User: How does this 66-residue minibinder sit on its target, a YceI-like lipid/polyisoprenoid-binding domain protein from Rugosibacter?

Target: MGRFFIFILCMLLNTETWAAVYGPLVIERSSIRFVSKQMGVSVEGGFRRFTGQLNFDPVHPEAARARIDVELASVDAGSTEANDEVVGKDWFFVRQFPTARFDIRHVKALGNGQFEMQGALTIKNVTQDMVTKASFHQEAGLGIFAGGFTLKRLAFGIGEGAWGDPSTVADEVKVNFVLAAKPSIAKSNP

Starting binder: MSDEDIDAFMKRVARFKNPTAQRPLKTLYEILKALKANGDLDPDVIKAVKRLASKILWRVIKEDKQ

Reply: Its third helix supplies most of the interface. Binder W58 nestles among target Q38, E81, A82, E85, V86, W91, W163 and V169, while nearby lysines and arginines pair with target D76, E81 and E85. Binder F9, F16, L57 and I61 gather around target M39. All structures and binding effects here are computed, not measured.

User: What does D5A+R15A+W58S+K65H do?

Reply: This mutant is predicted to bind far more weakly, with no reliable placement. It removes side chains that paired with target K37, D165 and E85, and serine probably leaves the large aromatic's pocket empty.

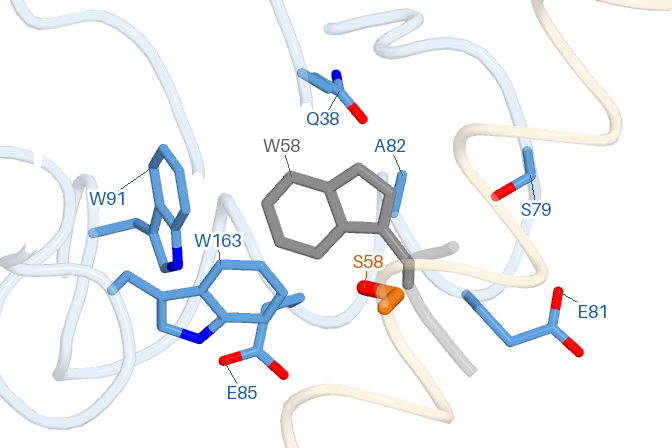
W58S (old side chain gray, new orange) among target Q38, E81, E85, W91 and W163 (blue). Here and below, any dashes link polar atoms that lie close in one sampled model; the text follows the consensus of the predictions, so the two can differ.

User: And D5E+R51N+K62D+K65R?

Reply: The predicted effect is strongly negative. R65 gains a salt bridge to target D90, but N51 loses the one to D76, and D62 faces E85 with a like charge, probably repelling it.

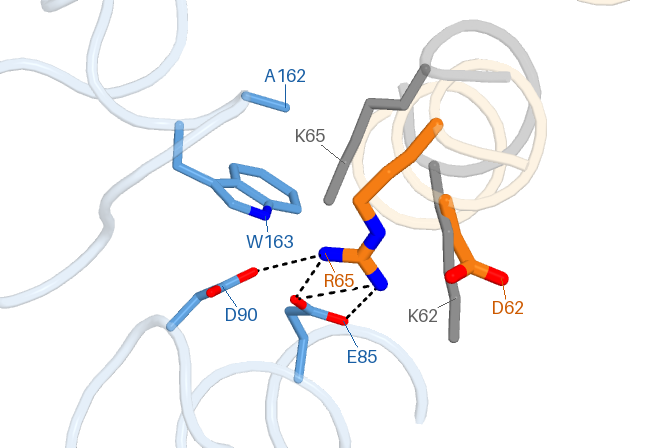
K65R and K62D near target E85, D90, A162 and W163.

User: What about F9Y+R15E+K50I?

Reply: It is predicted to be harmful. Y9 only grazes target M39, E15 abandons arginine's bonds to D165 and S167, and position 50 shifts from target V41 to V43.

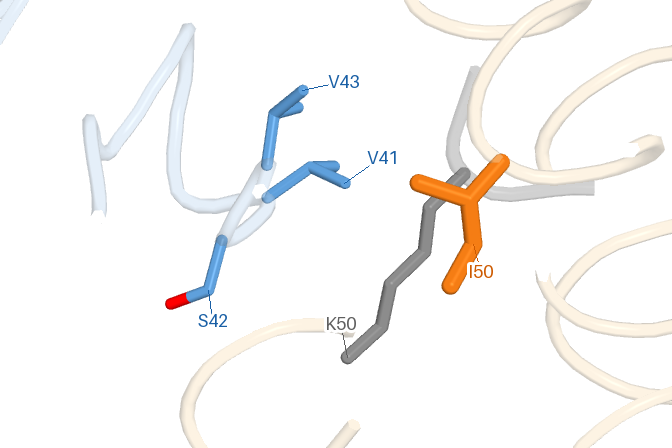
K50I beside target V41, S42 and V43.

User: How does F16Y+I61W fare?

Reply: Predicted binding is much weaker. Y16 still meets target M39, but W61 keeps W163 while losing M39 and T168. Binder R12 also loses its hydrogen bond to T168, so the bulkier ring may disturb this corner.

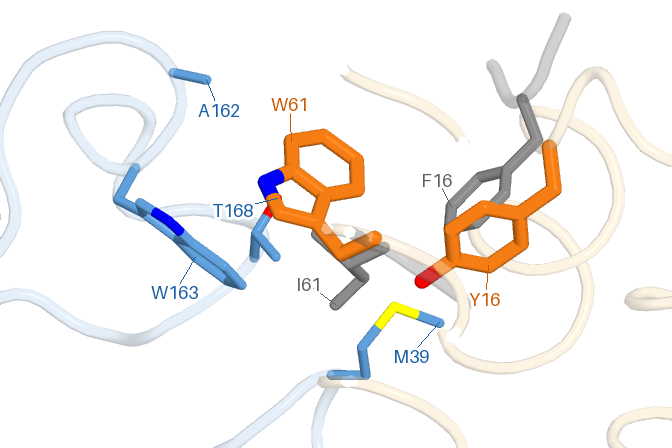
I61W and F16Y with target M39, W163 and T168.

User: And F16D+R51Y?

Reply: The pair is predicted to be very harmful, and no dependable complex emerges. A charge replaces the ring against hydrophobic target M39, and tyrosine cannot form arginine's salt bridge with D76.

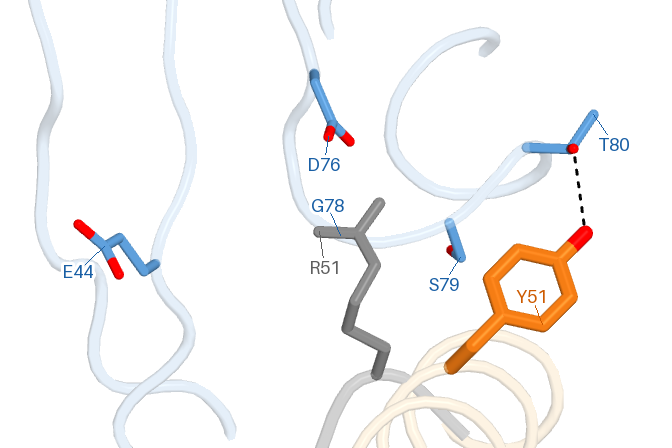
R51Y near target E44, D76 and G78.

User: What happens with K50Q+A53I+W58F?

Reply: It is predicted to bind more tightly and becomes the incumbent. Q50 hydrogen-bonds to the target's S42 backbone, and I53 rests on V41, which alanine hardly reached. F58 keeps most of the pocket, though not Q38 or V169. Better coverage of V41 may help, but no substitution is tested alone.

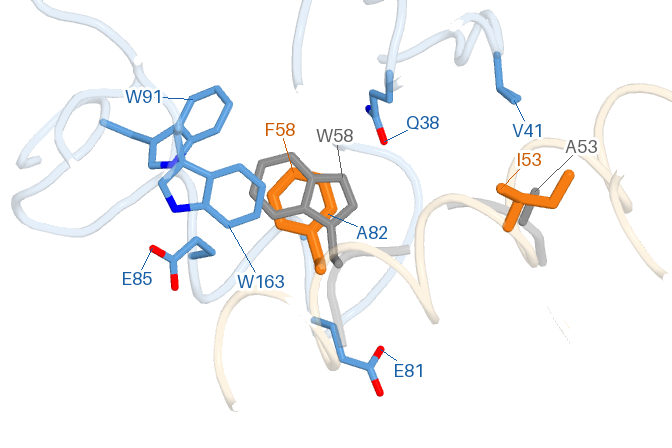
W58F and A53I with target V41, A82, W91 and W163.

User: On that incumbent, what about F9L+R12V+R51Y+L57K?

Reply: The predicted effect is sharply negative, leaving the binder's position uncertain. The arginines that paired with target D165 and D76 disappear, and K57 brings a charge where leucine lay against Q38 and M39.

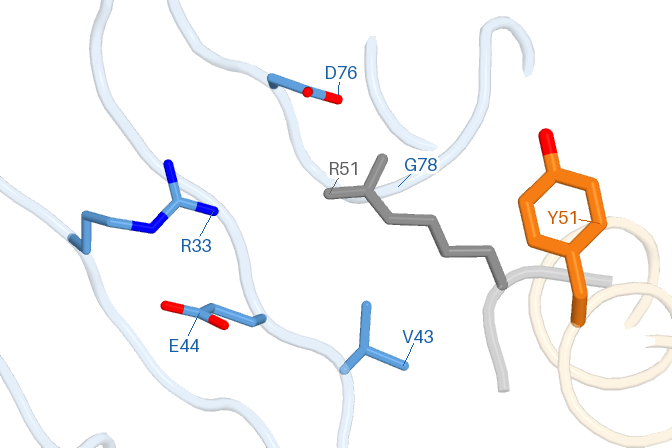
R51Y near target R33, E44, D76 and G78.

User: And E30L+I61V?

Reply: This is predicted to be helpful, and both substitutions carry forward. V61 still touches target W163, while binder L57 now reaches W163 and T168, perhaps given room by the smaller neighbor. Binder R15 regains its bridge to target D165. Position 30 has no stable target contact either way, so contacts cannot explain any part it plays.

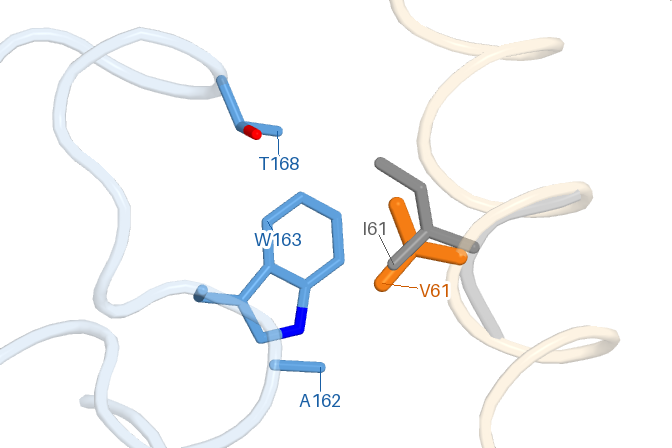
I61V beside target A162, W163 and T168.

User: What does F9L+K55R+F58I+R59E do?

Reply: It is predicted to bind more weakly. R55 preserves lysine's contacts, but E59 forfeits a bridge to target E81, and L9 loses V41. I58 misses target E85, V86 and W91, suggesting it underfills the pocket.

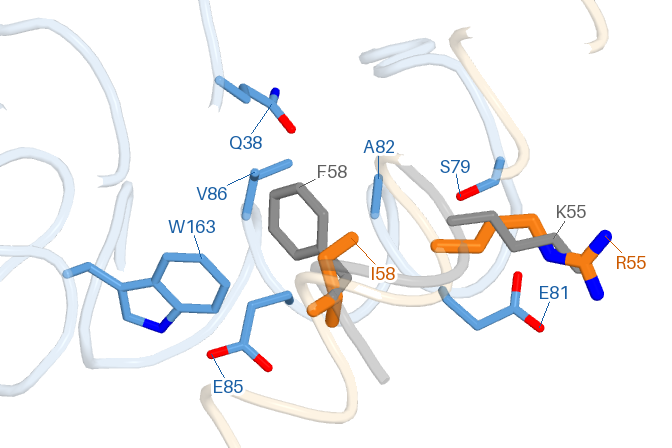
F58I and K55R with target E81, E85, V86 and W163.

User: And Q50A+L57D+V61E?

Reply: These are predicted to be severely harmful, with no trustworthy binding arrangement. Alanine cannot make glutamine's bond to target S42, and acids are probably costly to bury where hydrophobic side chains met M39 and W163.

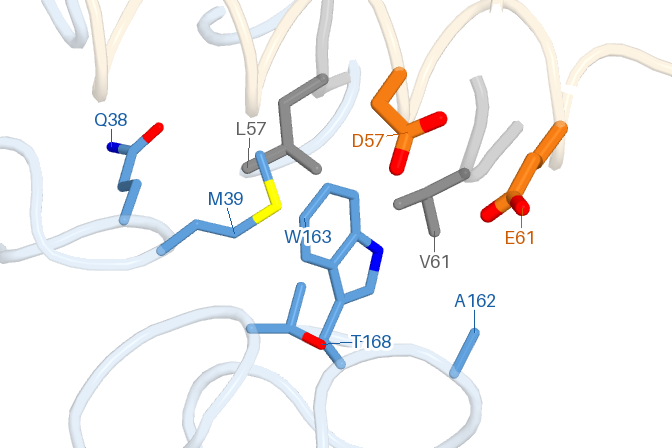
L57D and V61E, overlaid on the earlier design's pose, near target M39 and W163.

User: How about F16M+R51K+I53L+R59H?

Reply: Predicted binding weakens greatly. L53 stays on target V41, but M16 leaves M39 and H59 leaves E81. Despite keeping the charge, K51 loses arginine's links to D76 and the E44 backbone.

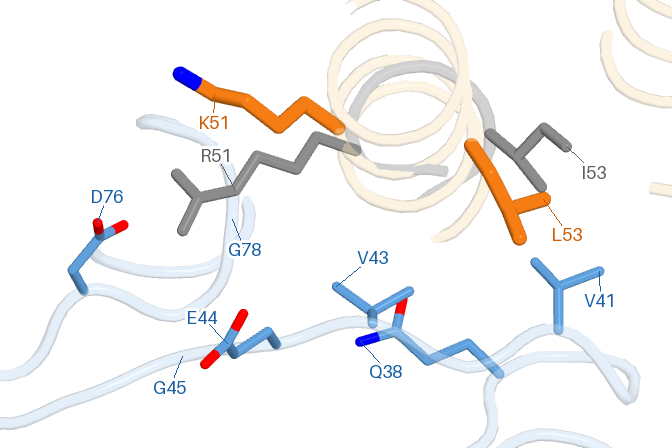
R51K and I53L with target V41, E44, D76 and G78.

User: And Q50T+S54R+R59K?

Reply: The predicted effect is heavily negative. T50 drops the bond to target S42, R54 swaps serine's hydrogen bond with Q38 for one with the A77 backbone, and K59 no longer holds E81. Binder Y29 and L32 also leave target V41, so the larger residue at 54 may displace the binder.

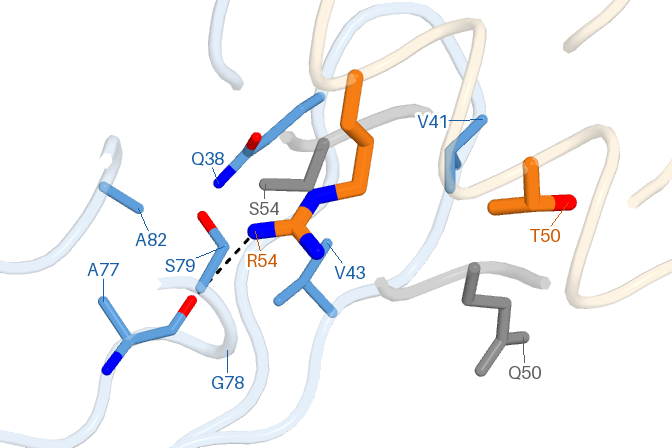
S54R and Q50T near target Q38, V41, V43 and A77.

User: What about F9I+V13I+K55S+K65L?

Reply: This mutant is predicted to be harmful. I9 loses target V41, and I13 merely brushes M39. S55 reduces the E81 salt bridge to a hydrogen bond, while L65 gives up E85 and D90.

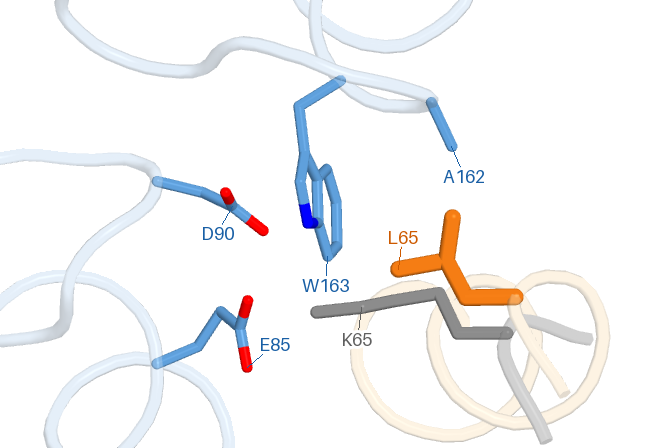
K65L near target E85, D90 and A162.

User: And L57Y+F58W+R59A+K65A?

Reply: It is predicted to bind much more weakly. W58 recovers the hydrogen bond to target Q38, but Y57 loses Q38 and T168, and the alanines give up bridges to E81, E85 and D90. Tryptophan need not be the cause.

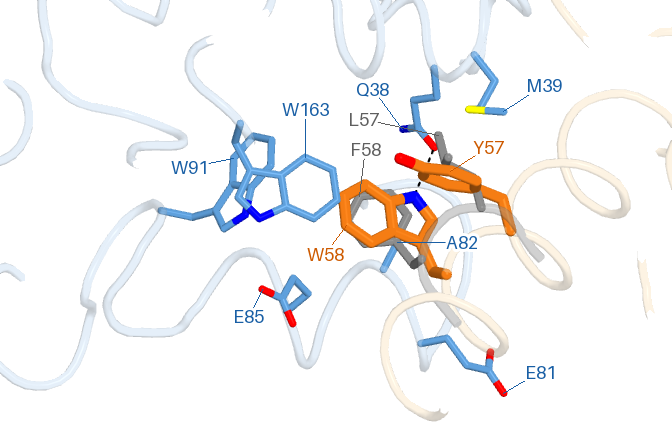
F58W and L57Y with target Q38, M39, W91 and W163.

User: What does R51K+K55R+V61I do?

Reply: The predicted effect is negative. K51 again lacks the bridge to target D76, while R55 keeps E81. With isoleucine back at 61, binder L57 loses target W163 and T168, consistent with crowding.

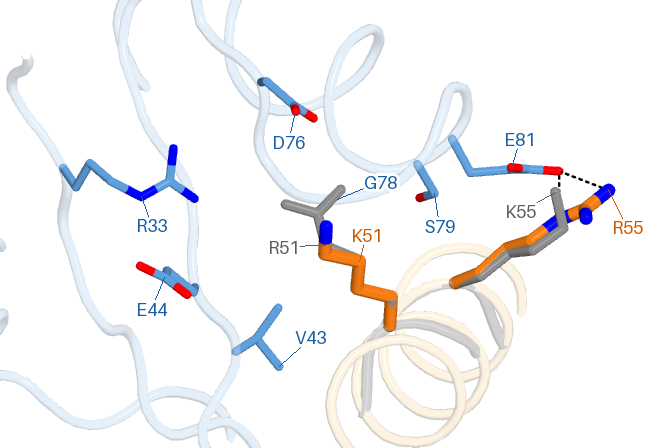
R51K and K55R near target E44, D76, S79 and E81.

User: And K55R+L57I+V60A+K65Q?

Reply: It is predicted to bind more tightly and replaces the incumbent. R55 holds target S79 and E81, I57 keeps Q38 and M39 but loses W163 and T168, and position 60 remains off the interface. Q65 surrenders lysine's salt bridges, though binder K62 picks up target E85. These contacts do not clearly explain the gain.

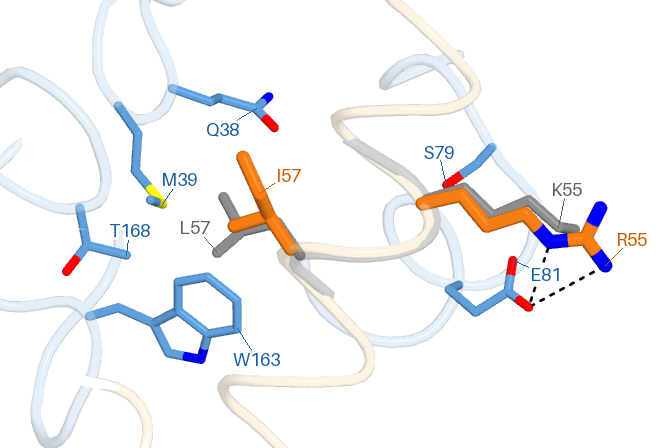
L57I and K55R with target Q38, M39, S79 and E81.

User: How does F9M+I57T+F58L fare?

Reply: It is predicted to be very harmful. M9 loses target V41, T57 loses Q38, and L58 loses V86 and W91, again suggesting that an aliphatic side chain fills this pocket less well than a ring.

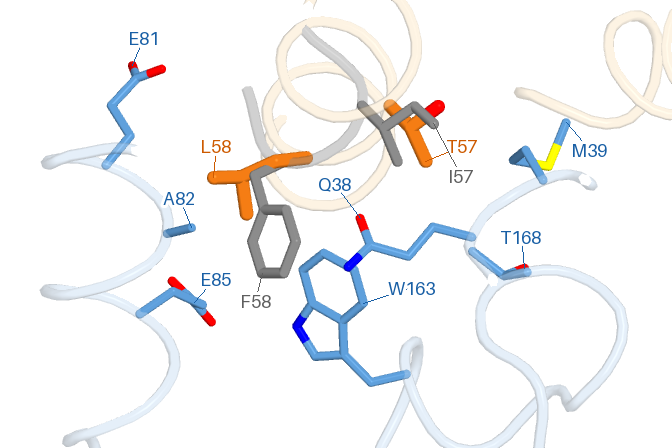
F58L and I57T with target Q38, M39, E85 and W163.

User: Which design comes out best?

Reply: The one carrying E30L+K50Q+A53I+K55R+L57I+W58F+V60A+I61V+K65Q. It is predicted to bind far more tightly than the start, with a confidently modelled interface.

Final binder: MSDEDIDAFMKRVARFKNPTAQRPLKTLYLILKALKANGDLDPDVIKAVQRLISRIIFRAVKEDQQ

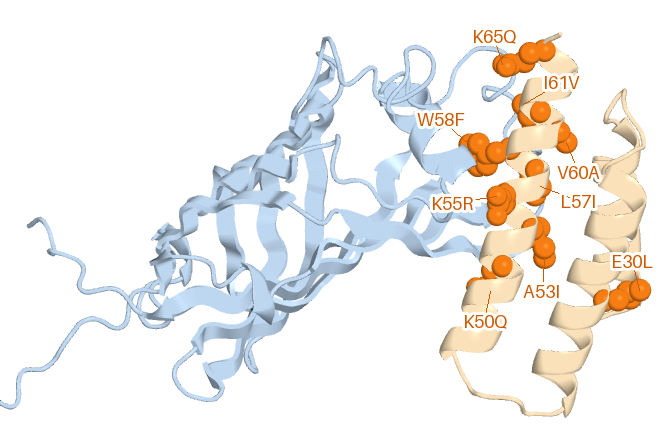
The final complex, target pale blue and binder pale orange, with side chains changed from the start as orange spheres.

User: What does this target want from a binder?

Reply: Substitutions always come in groups, so individual preferences are inferences. The predictions favor an aromatic at binder 58, phenylalanine in the best design, in the pocket lined by target V86, W91 and W163. Beside it, they favor isoleucine or leucine at 57 and a compact valine at 61. Target M39 and V41 suit hydrophobic cover from binder F9, V13, F16 and I53, with Q50 and S54 hydrogen-bonding to target S42 and Q38.

Around that core, the predictions favor positive charges: binder R51 for target D76, arginine or lysine at 55 and R59 for E81, K62 for E85, and R15 for D165. Position 65 can do without a charge. They disfavor charges at 16, 57 or 61, bulk at 54 or 61, acids facing the target's acids, a nonaromatic residue at 58, and replacing R51 or R59, even with lysine.